# Designing a nanobody against the RimO TRAM domain

The target is the TRAM domain of ribosomal protein uS12 methylthiotransferase RimO from Bacteroides fragilis.

Target sequence: ASKVGQKMKVIIDRIEGEYYIGRTEFDSPEVDPEVLIRCEGDNLMIGNFYQVQVIDSDEFDLFGEII

Starting nanobody, numbered sequentially along the chain: QVQLQESGGGLVQAGGSLRLSCAVSGIEASKLIMYWYRQAPGKQRELVAIINRSGEIIYADSAKGRFTISRDNTKNTVYLQMDNLKPEDTAVYYCNADRGLRPYWGQGTQVTVSS

The two are predicted to dock like this:
Amino acid sequence: ASKVGQKMKVIIDRIEGEYYIGRTEFDSPEVDPEVLIRCEGDNLMIGNFYQVQVIDSDEFDLFGEII
Amino acid sequence: QVQLQESGGGLVQAGGSLRLSCAVSGIEASKLIMYWYRQAPGKQRELVAIINRSGEIIYADSAKGRFTISRDNTKNTVYLQMDNLKPEDTAVYYCNADRGLRPYWGQGTQVTVSS
Repeated sequence: ASKVGQKMKVIIDRIEGEYYIGRTEFDSPEVDPEVLIRCEGDNLMIGNFYQVQVIDSDEFDLFGEII
Repeated sequence: QVQLQESGGGLVQAGGSLRLSCAVSGIEASKLIMYWYRQAPGKQRELVAIINRSGEIIYADSAKGRFTISRDNTKNTVYLQMDNLKPEDTAVYYCNADRGLRPYWGQGTQVTVSS
């Protein structure tokens, strides 16, 4: 909720179902939150960084849109 | 099954206003991330606005300050209020939804802004 609207750099780790799954870079030693980006015709490359805007969240995950 | 039906498009003079509607059936609209896109002839489809499941909103730069997305849960409808319309806003406007399985698209509604 508080993160909606934030823009962040996300590396794509894998595809699960209808989502690309990525993570952000943080200095924190904690587990990074997963960022889910829908597979909407774009061909994102695993291992590449993308600029992502957070559009929604729930208990465990962020949902993002490529900008 | 989920269906989206846009309405409210039409011809309007520059500076005018229109309100587009996206009627959602088959699921509560608040369970979807809802998008408005537009596509002008010969151009790529572009994002206009997003309203997420909790009602938080994101606008594309081209829409900020002029367009307002909203959701009425009692009517299960998402709206796009478009003010101060310009000829470059002329496009087919689509509502689109994501539930994490596959996208749902409406048929589109034509907005034409004359100078």

All structures and binding effects here are computed rather than measured.

## CDR2 and CDR3 contacts

Problem: Binder Glu56 packs against target Val4, near the like-charged target Asp56. Binder Ile58 touches target Val4, Gln53 and Ile55, while binder Leu101 grazes target Glu18. Is this binder improved by Glu56Tyr, Ile58Thr and Leu101Met?

Solution: It appears so; predicted binding improves, and this variant becomes the baseline. Tyr56 covers target Val4 and Gly5, Thr58 keeps target Ile55, and Met101 reaches target Tyr19 and Leu36. Charge relief and added packing may both help, though their shares are unknown.

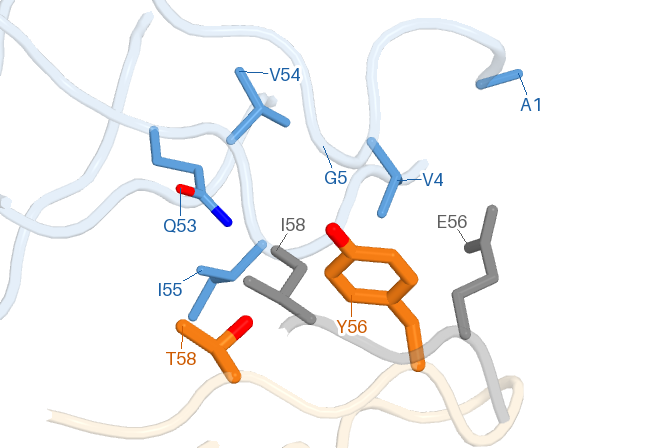
Ile58Thr and Glu56Tyr near target Val4, Gly5, Gln53 and Ile55, with old side chains gray, new ones orange and target residues blue. Throughout, dashed lines are the polar contacts of just the one model drawn; some don't hold up in repeat predictions, and the text doesn't count them.

Problem: Binder Asn96 hydrogen-bonds to target Arg38. Would ordering Asn96Ala give me a better predicted binder than I have now?

Solution: Yes, a better predicted binder, and the new baseline. Ala96 hardly meets target Arg38, which regains a hydrogen bond to binder Tyr37 that the previous mutations had cost. A smaller side chain may give the arginine room to settle.

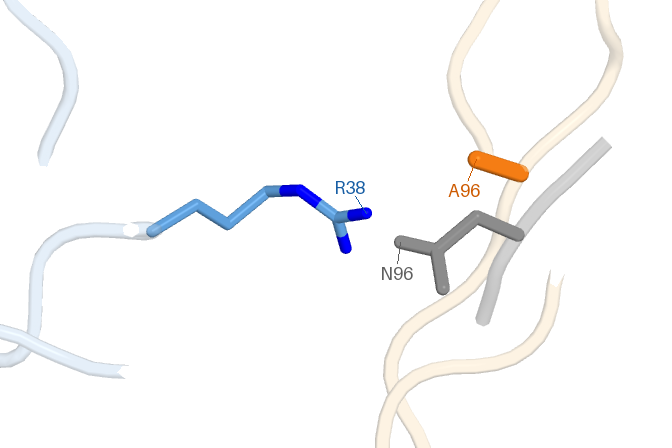
Asn96Ala beside target Arg38.

Problem: Binder Asp98 hydrogen-bonds to target Tyr19 and forms a salt bridge with target Arg38. Binder Gly100 brushes target Tyr19 and Phe63, and binder Pro103 rests on target Glu18. Do Asp98Thr, Gly100His and Pro103Ala compromise predicted binding relative to the baseline?

Solution: Yes, severely, in the prediction. No reliable bound arrangement emerges. Losing the charge pair while reshaping CDR3 may be too much at once.

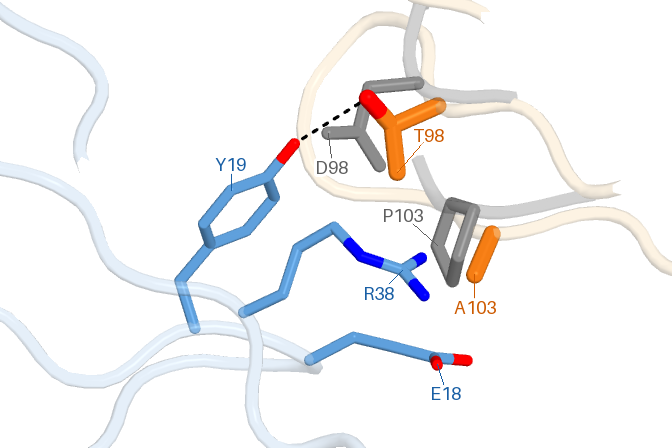
Asp98Thr and Pro103Ala with target Glu18, Tyr19 and Arg38.

## CDR1 and its neighbouring loops

Problem: Binder Tyr35 lies against target Arg38, Ile55 and Glu65, binder Thr58 against target Ile55 and Ile67, and binder Ala97 just reaches target Arg38. Would Tyr35Leu, Thr58Met and Ala97Gln disrupt modelled binding?

Solution: Yes, predicted binding is badly disrupted, with no dependable placement on the target. Leucine may not replace the broad aromatic ring, though the two larger substitutions could also crowd the interface.

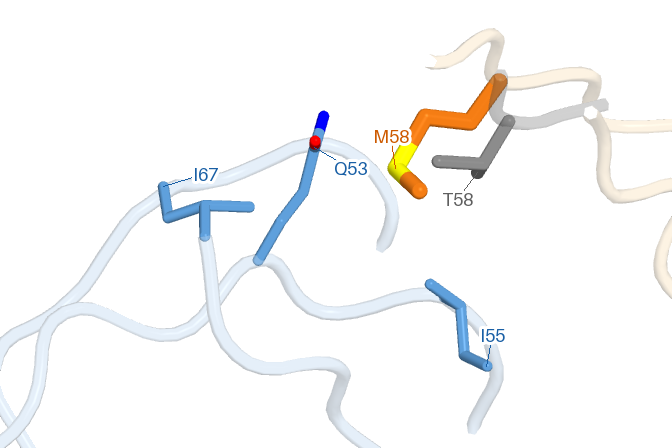
Thr58Met near target Gln53, Ile55 and Ile67.

Problem: Binder Ile33 packs against target Asp56 and Phe63, binder Asp98 holds target Tyr19 and Arg38, and binder Arg102 skims target Tyr19. Would the Ile33Arg, Asp98Ser, Arg102Pro variant be expected to bind less well than the baseline?

Solution: Yes, far weaker binding is predicted, and the variant's position on the target is uncertain. Lost hydrophobic packing, a missing salt bridge and a proline-constrained loop are all possible causes.

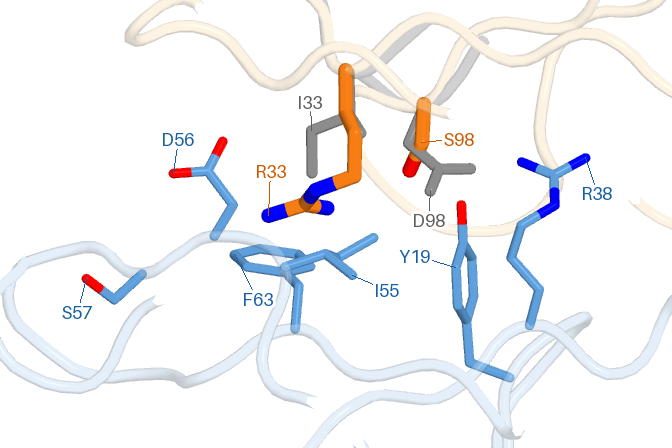
Ile33Arg and Asp98Ser laid onto the earlier pose, near target Tyr19, Arg38, Asp56 and Phe63.

Problem: Binder Tyr35 contacts target Arg38, Ile55 and Glu65. Binder Arg53 pairs with target Asp56 and hydrogen-bonds to the target's Ser57 backbone; binder Met101 touches target Glu16, Tyr19 and Leu36. What verdict would you give Tyr35Leu, Arg53Asn and Met101Trp?

Solution: Strongly unfavourable; predicted binding collapses, leaving no credible complex. Asparagine cannot keep the salt bridge, and tryptophan may be too bulky. Tyr35Leu again accompanies a large loss, but is not isolated.

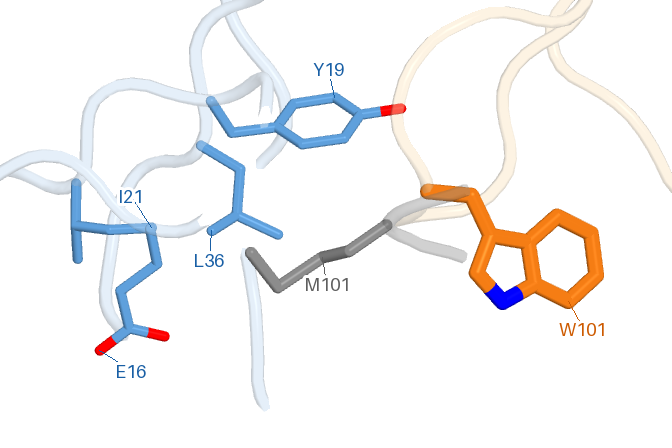
Met101Trp laid onto the earlier pose, among target Glu16, Tyr19, Ile21 and Leu36.

Problem: Binder Ile33 and Tyr35 pack against the target's strands, including Phe63 and Ile55 respectively. Binder Asn52 hydrogen-bonds to target Asp56 and the target's Ile55 backbone. Is the binder improved by Ile33Met, Tyr35Asp and Asn52Arg?

Solution: It appears not; predicted binding worsens sharply, and the complex cannot be placed with confidence. Aspartate near target Glu65 could be repelled, while arginine may overfill the asparagine's space.

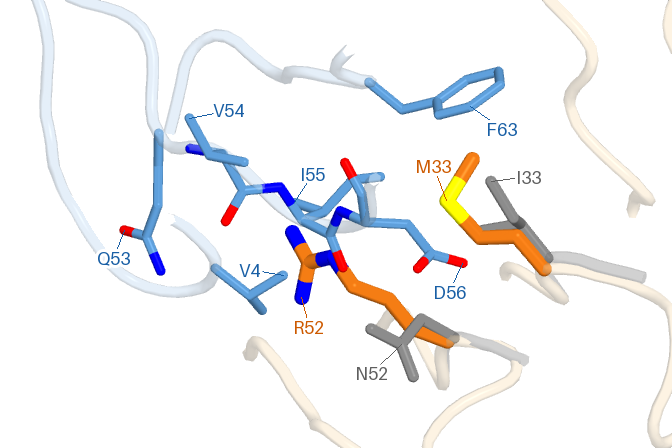
Asn52Arg and Ile33Met laid onto the earlier pose, near target Ile55, Asp56 and Phe63.

## CDR3 beside target Tyr19 and Arg38

Problem: Binder Asp98 makes its hydrogen bond to target Tyr19 and salt bridge to target Arg38. Would ordering Asp98Thr alone give me a better predicted binder?

Solution: No, a much worse one is predicted. Thr98 merely packs against target Arg38. The likely cost is losing both polar links with nothing to replace them.

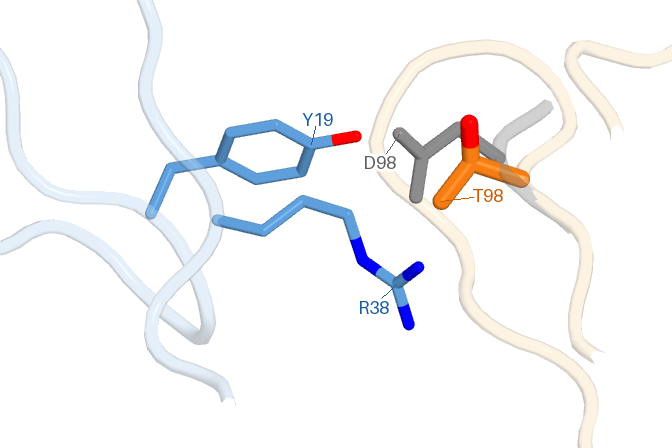
Asp98Thr with target Tyr19 and Arg38.

Problem: Binder Ala96 lightly touches target Arg38, as binder Arg102 does target Tyr19. Do Ala96Ser and Arg102Phe compromise computed binding relative to the baseline?

Solution: No, they are a predicted improvement and form the new baseline. Ser96 and the binder's Ala97 backbone both hydrogen-bond to target Arg38, and binder Pro103 gains packing on target Tyr19. Phe102 remains peripheral. Serine plausibly combines small size with a useful hydroxyl, although either mutation could contribute.

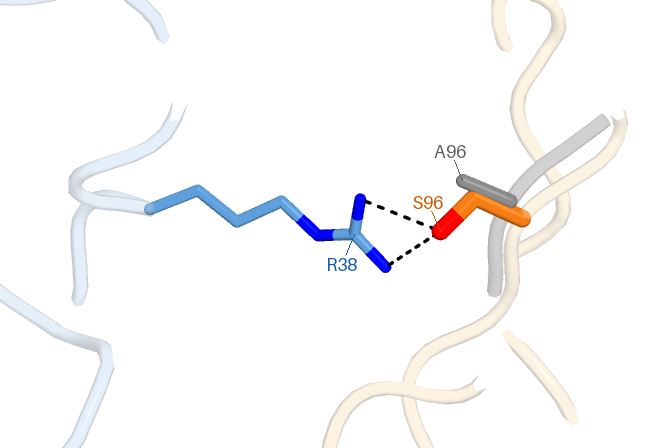
Ala96Ser beside target Arg38.

Problem: Binder Pro103 now sits against target Glu18 and Tyr19. Would Pro103Ala disrupt predicted binding?

Solution: Yes, modelled binding weakens. Ala103 only grazes those residues, and binder Tyr37 loses its hydrogen bond to target Arg38. The proline ring probably supplies packing that alanine does not reliably reproduce.

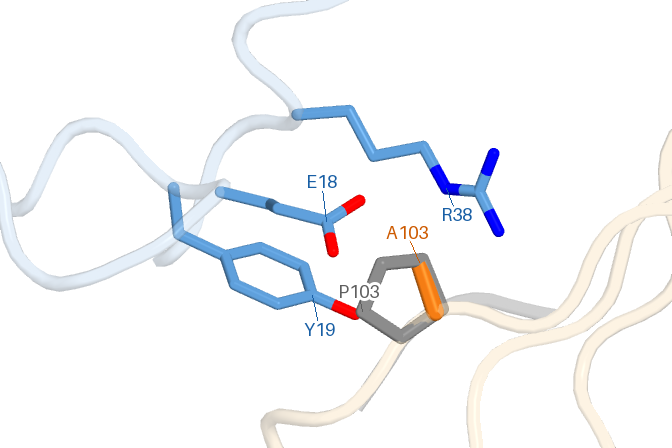
Pro103Ala with target Glu18, Tyr19 and Arg38.

Problem: In this baseline, binder Asp98 still links target Tyr19 and Arg38. Would the Asp98Thr variant be expected to bind less well here?

Solution: Yes, weaker binding is predicted, though the drop is smaller than before. Thr98 again only packs on target Arg38, which also loses hydrogen bonds to binder Tyr37 and Ala97. Aspartate seems to help organize this polar network.

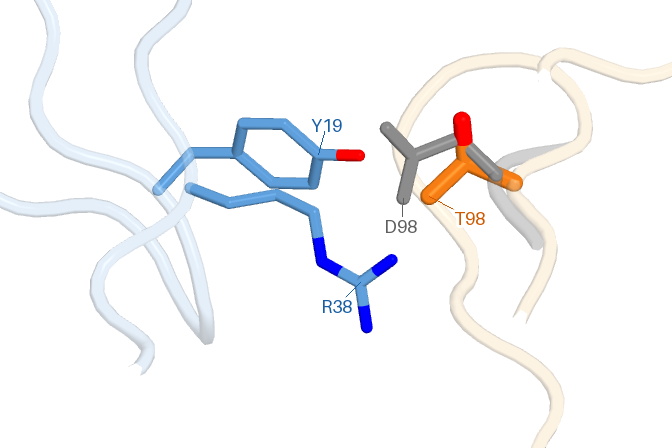
Asp98Thr next to target Tyr19 and Arg38.

## Polar and packing contacts across the loops

Problem: Binder Arg53 forms salt bridges with target Asp56 and Asp58, and binder Pro103 packs on target Glu18 and Tyr19. What verdict would you give Arg53Asp with Pro103Arg?

Solution: Strongly unfavourable; predicted binding plunges, with no trustworthy pose. Asp53 would face an acidic patch, and Arg103 might clash with target Arg38 or be repelled by it.

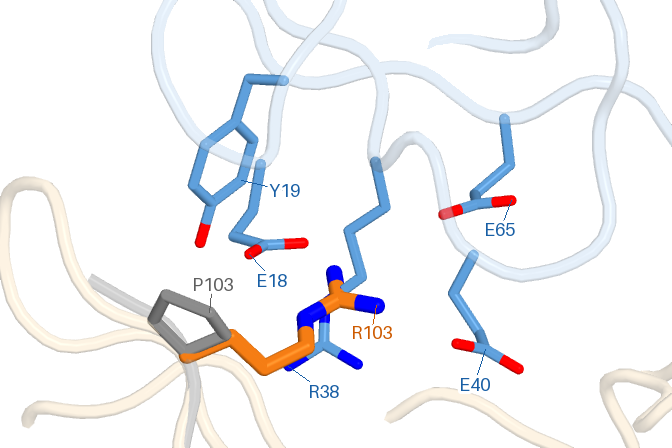
Pro103Arg laid onto the earlier pose, near target Glu18, Tyr19, Arg38, Glu40 and Glu65.

Problem: Binder Arg99 has no consistent target contact, while binder Pro103 leans on target Glu18 and Tyr19. Is the binder improved by Arg99Tyr and Pro103Ala?

Solution: It appears not; predicted binding worsens. Tyr99 finds no stable partner, and Ala103 again makes only glancing contact. The result resembles Pro103Ala alone, suggesting that tyrosine offers no rescue.

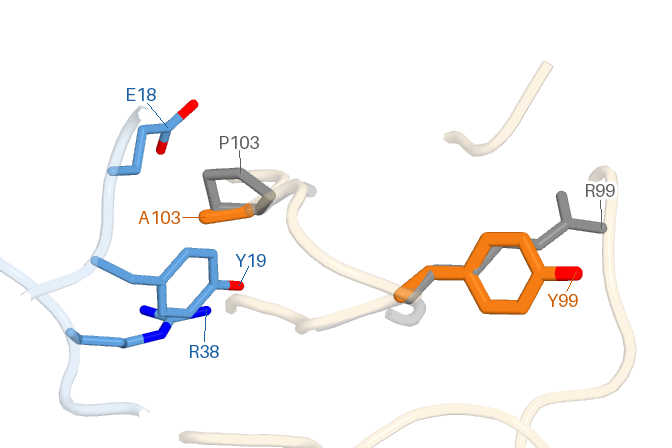
Pro103Ala and Arg99Tyr with target Glu18, Tyr19 and Arg38.

Problem: Binder Asp98 bonds to target Tyr19 and Arg38, and binder Pro103 contacts target Glu18 and Tyr19. Would ordering Asp98Thr with Pro103Ala give me a better predicted binder?

Solution: No, a roughly equivalent one is predicted, so the baseline stays. Thr98 now hydrogen-bonds to both target Tyr19 and Arg38 and packs on target Phe63, while Ala103 retains the proline's contacts. Each mutation hurts alone, but together they may let the loop refit.

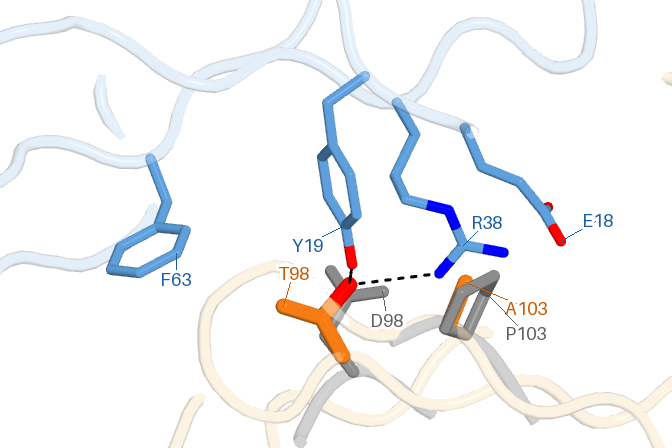
Asp98Thr and Pro103Ala with target Glu18, Tyr19, Arg38 and Phe63.

Problem: Binder Ile50 packs on target Ile55. Binder Tyr59 brushes target Ile67, and binder Gly100 brushes target Tyr19 and Phe63. Do Ile50Asp, Tyr59Val and Gly100Arg compromise modelled binding?

Solution: Yes, a large loss is predicted, without a convincing docked structure. Burying a charge against target Ile55 is a plausible cause, though the other mutations may share responsibility.

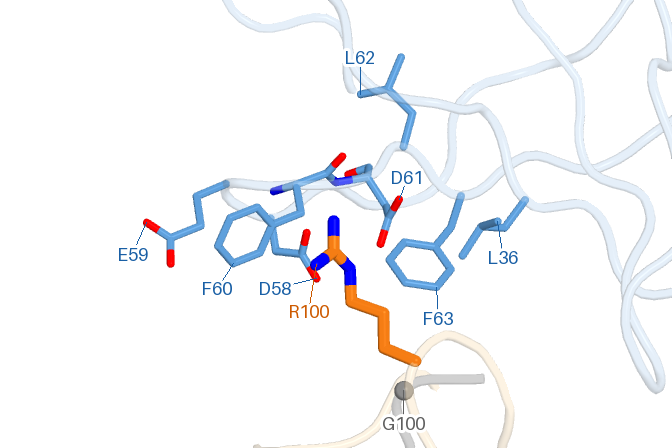
Gly100Arg laid onto the earlier pose, near target Leu36 and the stretch from Asp58 to Phe63.

Problem: Binder Asp98 engages target Tyr19 and Arg38, while binder Gly100 scarcely reaches target Tyr19 and Phe63. Would Asp98Thr with Gly100His disrupt predicted binding?

Solution: No, computed binding looks about the same, and the baseline stays. Thr98 again hydrogen-bonds to both target Tyr19 and Arg38, apparently compensating for the salt bridge. His100 makes no lasting contact, so the contacts do not explain why threonine fits better here.

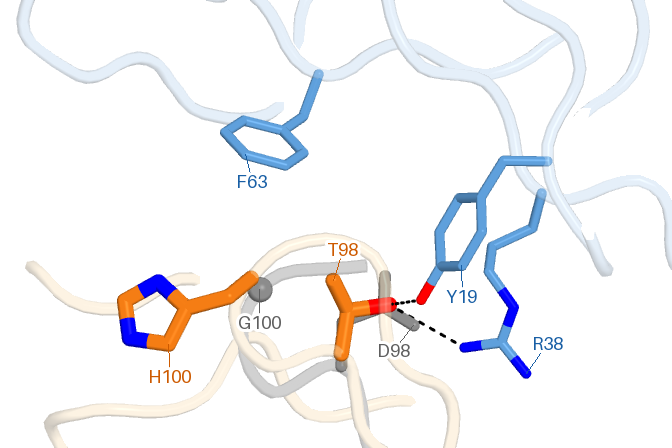
Asp98Thr and Gly100His with target Tyr19, Arg38 and Phe63.

Problem: Binder Asn52 hydrogen-bonds to target Asp56 and the target's Ile55 backbone. Would the Asn52Ile variant be expected to bind less well than the baseline?

Solution: Yes, much weaker binding is predicted, with no well-defined complex. Isoleucine's branched, nonpolar side chain cannot form those bonds and probably fits poorly against the target's strand.

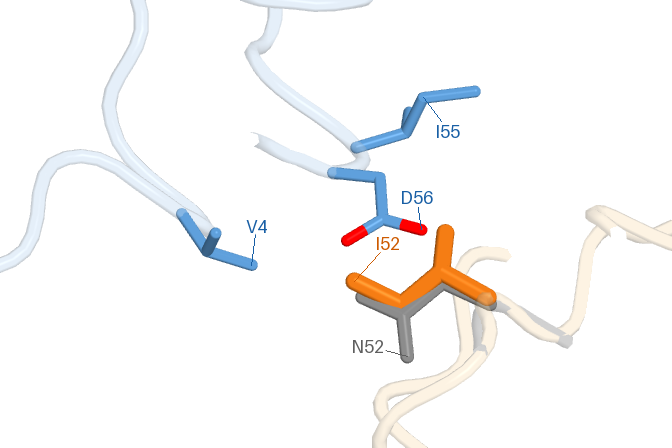
Asn52Ile laid onto the earlier pose, beside target Val4, Ile55 and Asp56.

## What the target wants from a binder

The best design carries Glu56Tyr, Ile58Thr, Asn96Ser, Leu101Met and Arg102Phe. It is predicted to bind far better than the start, with a confidently modelled interface.

Final sequence: QVQLQESGGGLVQAGGSLRLSCAVSGIEASKLIMYWYRQAPGKQRELVAIINRSGYITYADSAKGRFTISRDNTKNTVYLQMDNLKPEDTAVYYCSADRGMFPYWGQGTQVTVSS

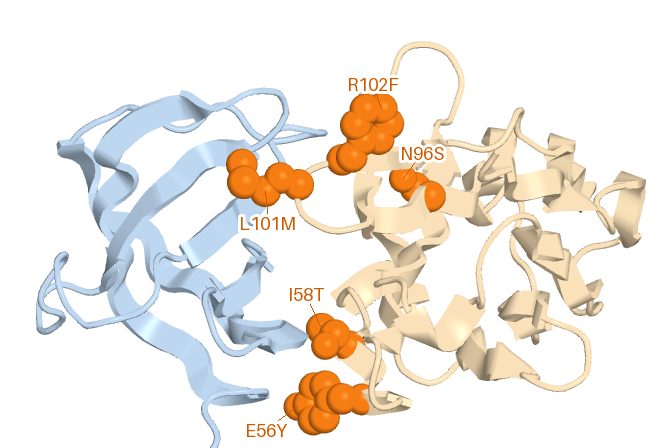
The final complex, with the target pale blue, the binder pale orange and side chains that differ from the start as orange spheres.

The predictions favor surrounding target Arg38 with polar partners: binder Tyr37, a small residue such as Ser96, and Asp98, which also bonds to target Tyr19. Binder Pro103 supplies packing alongside. Thr98 keeps pace only in combinations where it hydrogen-bonds to both target residues.

Around target Ile55 and Asp56, they favor the compact amide of binder Asn52. Evidence from combined mutations also supports a positive Arg53, aromatic Tyr35 and hydrophobic Ile33 and Ile50. Binder Tyr56 and Met101 add packing at the edges, and binder Arg45 pairs with target Glu40.

The models argue against isoleucine at binder position 52 and against lone Asp98Thr or Pro103Ala mutations. Less directly, they discourage acidic binder side chains facing target Ile55 or the target's Asp56 and Asp58 patch.